# Mutating a nanobody against a bacterial Rieske domain

The target was a Rieske domain-containing protein from an Acidobacteriota bacterium, and the binder was a 121-residue nanobody, numbered here sequentially along its chain.

Target sequence: MAGNYQELQAKMTWFKAATLDQLKERKKALVCIQGLDILIVYDSGTVHALENICSHEDASLFEGCIEGDDILCPLHSWRFNYKTGSCLTGDDFDLPVYKTKIVNNTIWVDVEE

Starting nanobody: EVQLVESGGGLVQPGGSLRLSCAASGRTFSIYSMGWFRQAPGKGRELVASIRWISGGTYYPDSVEGRFTISRDNAKRMVYLQMNSLRAEDTAVYYCAAFAPDSSGLYFAYWGQGTQVTVSS

The site on the target combined strands (including A18 and L30 to C32), helices (Q22, R26, F62 and E63) and loops (including E57 to S60 and P74 to H76). All structures and outcomes came from computational prediction, and no binding was measured. Each round mutated the best design so far, called the reference, and was judged against it.

## Round 1: F29D/S103E

Following F29D/S103E, the complex was predicted to be more stable, and the variant became the reference. Neither position, in CDR1 and CDR3 respectively, touched the target consistently before or after. Elsewhere, binder Y59 gained packing on target D58 and lost its hydrogen bond to target E63. These contacts did not readily explain the gain.

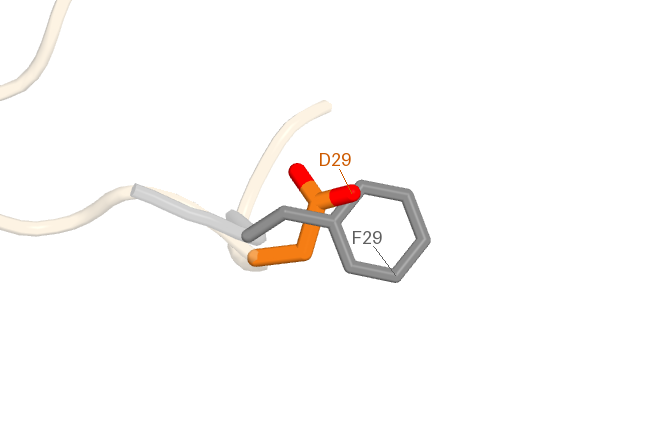
F29D, with the old side chain gray and the new one orange; target residues are blue in close-ups, but none is near enough to appear here. Here and below, any dashes link polar atoms that lie close in one sampled model; the description keeps to bonds found in a majority of the models.

## Round 2: Y59R/F99M

Y59R/F99M left the nanobody a much weaker predicted binder and was discarded. In CDR2, Y59 had rested on target D58, A59 and L75, while F99 in CDR3 had covered target F62 and E63. With both rings replaced by flexible chains, no reliable binding mode emerged. Either mutation could have been responsible.

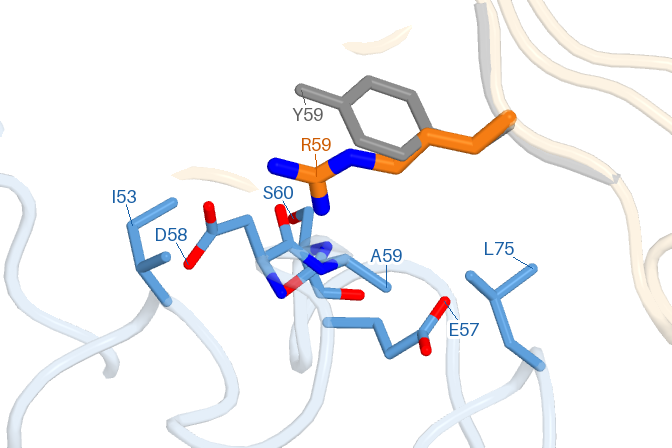
Y59R, laid onto the reference pose, near target D58, A59 and L75.

## Round 3: F108E/A109D

When the binder carried F108E/A109D, its computed affinity fell sharply, and the pair was dropped. F108 in CDR3 had packed against target R26 and A29, and its neighbor A109 had grazed target R26 and F62. The variant could not be placed with confidence. Adjacent carboxylates may have been costly to bury, even beside an arginine.

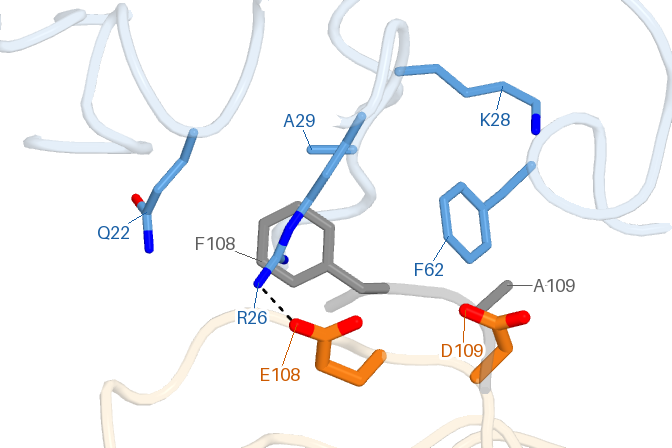
F108E/A109D near target Q22, R26, A29 and F62.

## Round 4: R52L

For R52L, the prediction was that binding went far down, so arginine stayed. This CDR2 residue had hydrogen-bonded to the backbone of target D58, which a leucine side chain cannot do. The variant had no dependable pose, suggesting that the bond helped to position the nanobody.

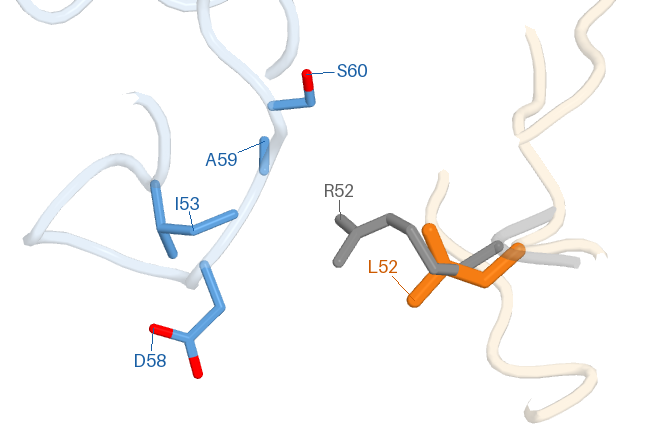
R52L, laid onto the reference pose, near target D58, A59 and S60.

## Round 5: I54S/L106I

Versus the reference, I54S/L106I was predicted to bind better and was carried forward. CDR2 position 54 made no lasting contact as either residue. In CDR3, L106 had touched target A18, Q22, A29 and V31, whereas isoleucine kept only A18 and V31.

The pose shifted, bringing binder F37 onto target C65 and binder Y110 onto target R26, while binder Y32 left target L30 and D37. A side chain branched near its backbone may have suited the target's strands, but the mutations were not tested apart.

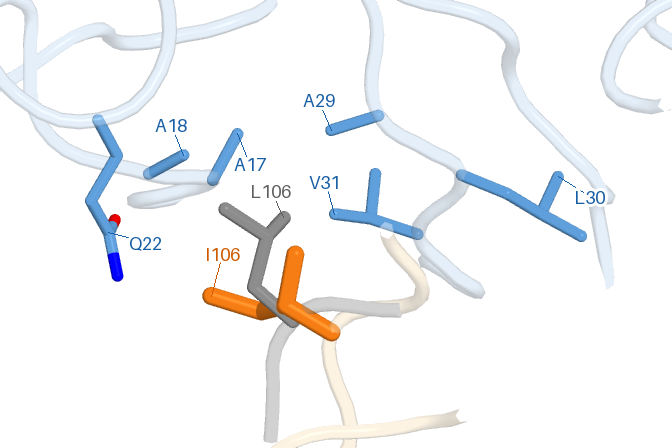
L106I near target A18, Q22, A29 and V31.

## Round 6: Y32F/F99M

The modelled affinity of Y32F/F99M came out far behind, and the reference stood. In this reference, Y32 in CDR1 only brushed target E63, while binder F99 lay on target F62 and E63. The variant found no convincing pose. F99M was shared with round 2, which made it a suspect, although it was never isolated.

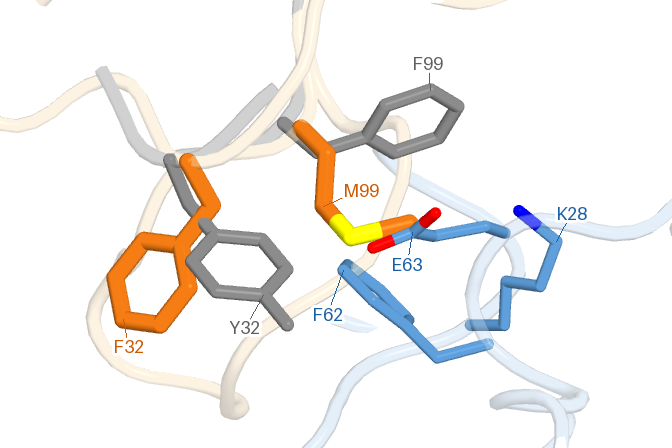
Y32F/F99M, laid onto the reference pose, near target K28, F62 and E63.

## Round 7: F108G

After F108G, the modelled complex was much less stable, so phenylalanine was retained. Its ring had packed on target Q22, R26 and A29, whereas glycine merely skimmed target F62. The nanobody moved, and binder Y32 regained target L30 and D37, but binder D102 lost its hydrogen bond to target Q22 and binder Y107 left target F62. The ring probably anchored CDR3.

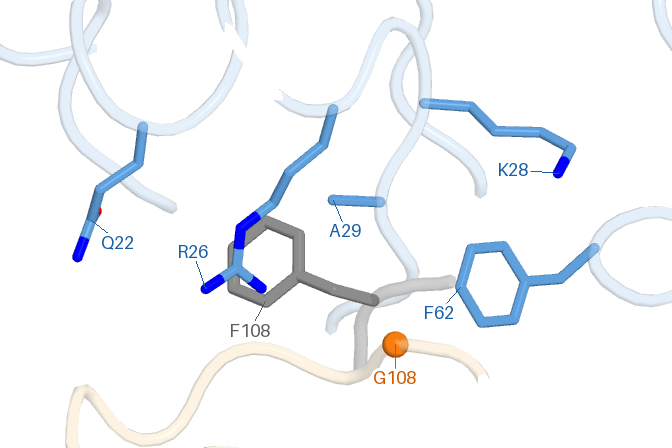
F108G near target Q22, R26, A29 and F62.

## Round 8: F108E

F108E made the nanobody a far weaker binder in the prediction and was rejected. Glutamate packed on target R26 and formed a salt bridge with it, but gave up target Q22 and A29. As the pose shifted, binder D102 lost its bond to target Q22 and binder I106 left target V31. Pairing charges apparently could not replace the ring's broad packing surface.

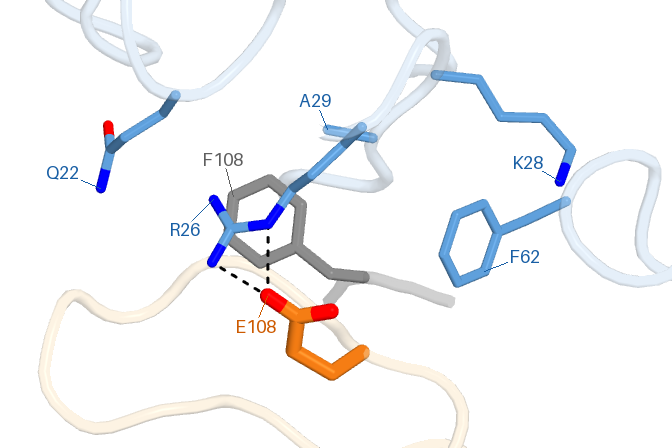
F108E near target Q22, R26 and A29.

## Round 9: F99W

With F99W, predicted affinity held about steady, and the reference was unchanged. Tryptophan covered target F62 and E63 as phenylalanine had. Binder S50 gained a hydrogen bond to target E63 and binder I106 reached target A17, while binder F37 left target C65. The larger ring seemed to fit without adding any net benefit.

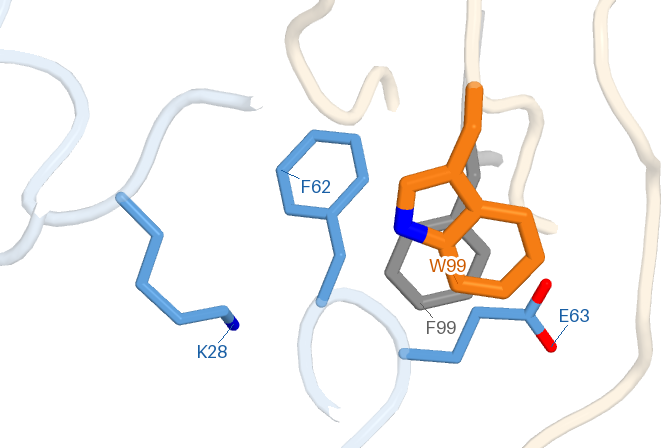
F99W near target K28, F62 and E63.

## Round 10: Y59K

The computed verdict on Y59K was that binding went up, and it became the reference. Tyrosine had by now been lying on target P74 and L75, and lysine kept only L75. Binder S50 gained a hydrogen bond to target E63 and binder P61 settled on target L75, although binder F37 and Y110 lost their packing. The positive charge may have suited the nearby acidic target residues E57 and D58, but no salt bridge appeared.

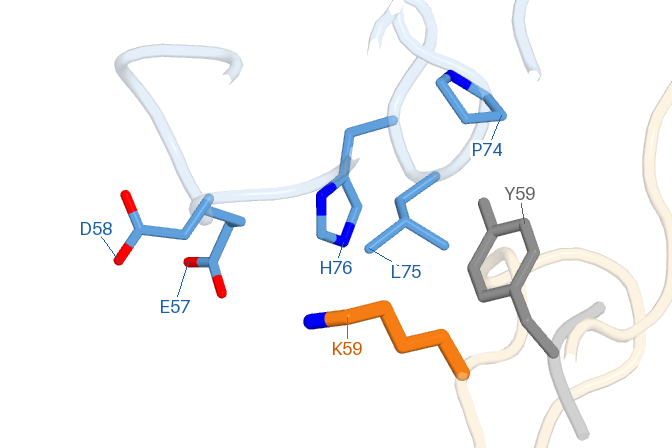
Y59K near target E57, D58, P74 and L75.

## Round 11: F108V

Against the reference, F108V was expected to bind far worse and was set aside. Valine kept target R26 but lost Q22 and A29. Binder S104 and I106 picked up target Q22, yet binder A109 lost its backbone hydrogen bond to target R26 and binder Y107 traded target F62 for C32. A small nonpolar group seemed unable to fill the ring's place.

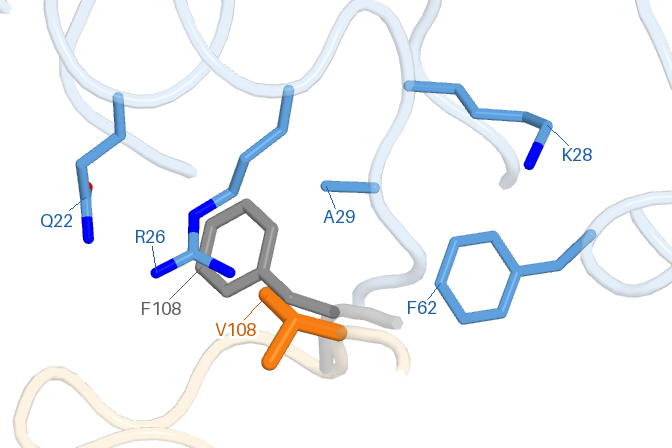
F108V near target Q22, R26 and A29.

## Round 12: I106V

The predicted affinity of I106V came out ahead, and valine was kept. The shorter side chain let go of target A17 but held A18 and V31, while binder Y107 gained packing on target C32. Removing a methyl group may have let CDR3 sit more snugly along the target's strand.

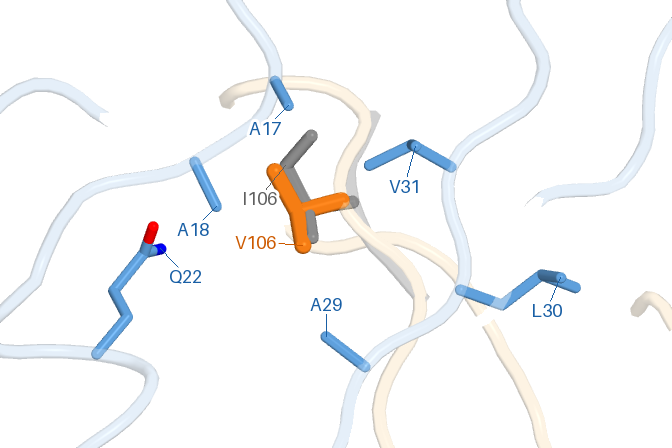
I106V near target A17, A18 and V31.

## Round 13: F99L

Following F99L, the complex was computed to be far less stable, and the mutation was dropped. Phenylalanine had packed on target F62 and E63, but with leucine the nanobody's placement became uncertain. Being hydrophobic was evidently insufficient here, and shape probably mattered too.

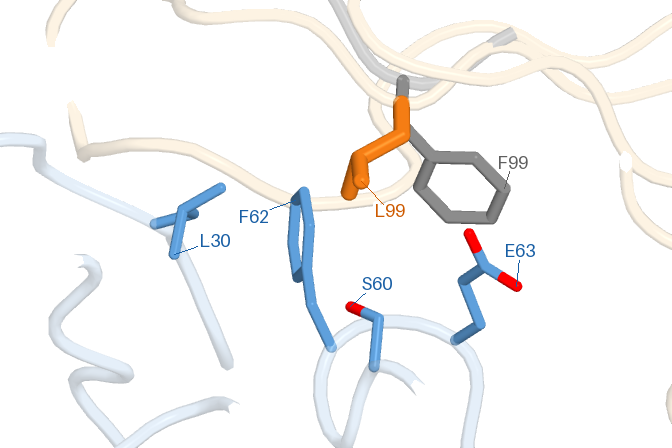
F99L, laid onto the reference pose, near target F62 and E63.

## Round 14: K59Y

K59Y left the nanobody a weaker predicted binder, so lysine stayed. In this reference, lysine hydrogen-bonded to the backbone of target E57 and packed on target D58, A59 and L75. Tyrosine kept only L75, and binder Y32 lost its hydrogen bonds to target D37 and N52. As in round 10, lysine was preferred with F99 present, perhaps because it reached the acidic loop more easily.

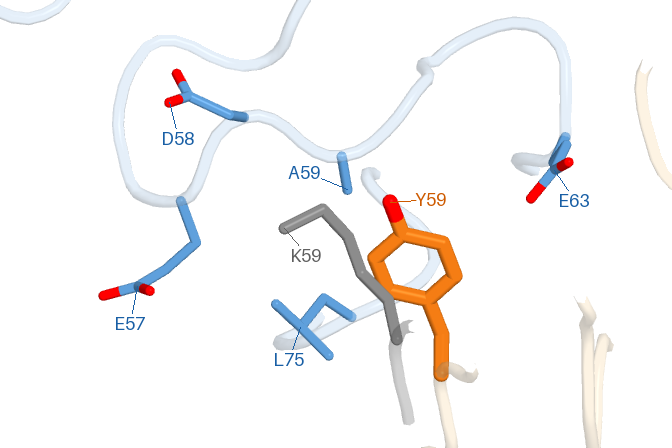
K59Y near target E57, D58, A59 and L75.

## Round 15: K59Y/F99V

When the binder carried K59Y/F99V, its modelled affinity rose, and the pair was adopted. Tyrosine lacked lysine's bond to target E57 but this time packed on target D58, A59 and L75. Valine held target F62 and released E63. Binder R52 regained its bond to the backbone of target D58, and binder A109 replaced binder Y107 on target F62.

Because K59Y alone had been unfavorable on the same reference, F99V made the difference in this pairing. Its compact shape may have let the surrounding residues settle in a way that leucine's did not.

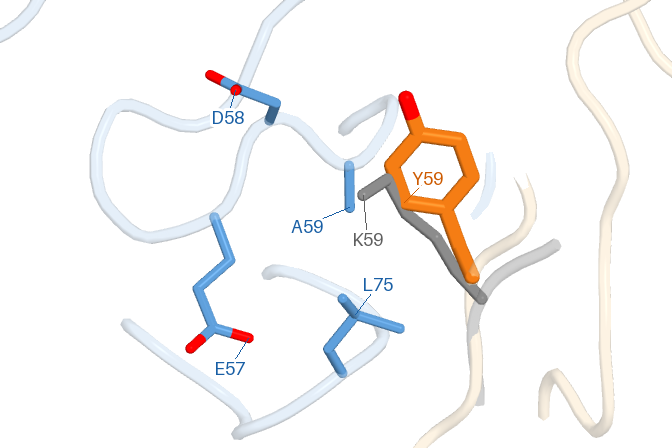
K59Y near target E57, D58, A59 and L75.

## Round 16: F108L

The forecast for F108L was that binding went down, and phenylalanine remained. Leucine packed on target R26 but missed Q22 and A29, while binder V106 picked up target Q22. The penalty was milder than for earlier replacements here, plausibly because leucine preserved more nonpolar bulk.

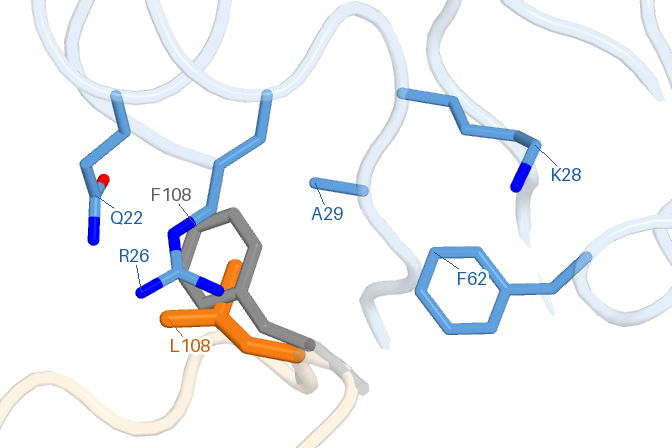
F108L near target Q22, R26 and A29.

## Round 17: V99W

Compared with the reference, V99W was predicted to bind far worse and was rejected. Tryptophan added target E63 to valine's contact with F62, and binder Y107 returned to target F62. However, binder F37, Y59 and P61 lost their packing on target E63, D58 and L75, respectively. Tryptophan had matched phenylalanine in round 9, but here its bulk probably disrupted the arrangement that valine allowed.

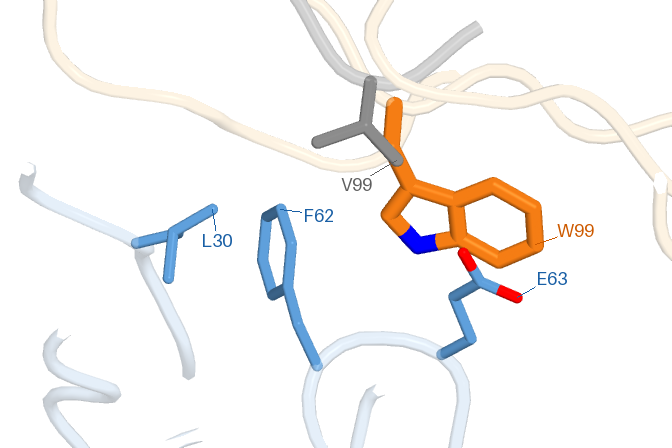
V99W near target L30, F62 and E63.

## What the target wants from a binder

The best design was that of round 15, which differed from the start by F29D/I54S/F99V/S103E/L106V. It was predicted to bind far better than the starting nanobody, with a confidently modelled interface.

Final nanobody: EVQLVESGGGLVQPGGSLRLSCAASGRTDSIYSMGWFRQAPGKGRELVASIRWSSGGTYYPDSVEGRFTISRDNAKRMVYLQMNSLRAEDTAVYYCAAVAPDESGVYFAYWGQGTQVTVSS

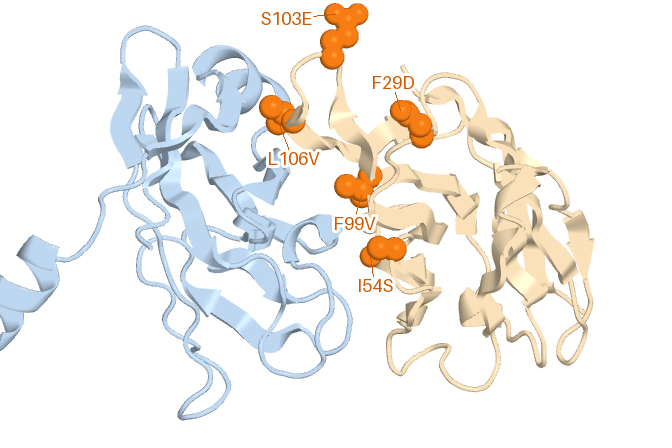
The final complex, with the target pale blue, the binder pale orange and the side chains that differ from the start as orange spheres.

The predictions favored phenylalanine at binder position 108, spanning target Q22, R26 and A29, and a small branched valine at 106, against target A18 and V31. They also favored arginine at 52, bonded to the backbone of target D58. Binder positions 59 and 99 were best considered together: lysine was preferred at 59 alongside F99, but tyrosine with V99, packed on target F62, did better still.

Other binder residues supported the final model without being mutated singly. Y107 paired backbones with target L30, and hydrogen bonds joined Y32 to target D37 and N52, S33 and S50 to target E63, D102 and S104 to target Q22, and D62 to target H76.

The predictions argued against smaller or acidic side chains at binder position 108, leucine at 52 or 99, tryptophan in place of V99 and, less certainly, methionine at 99.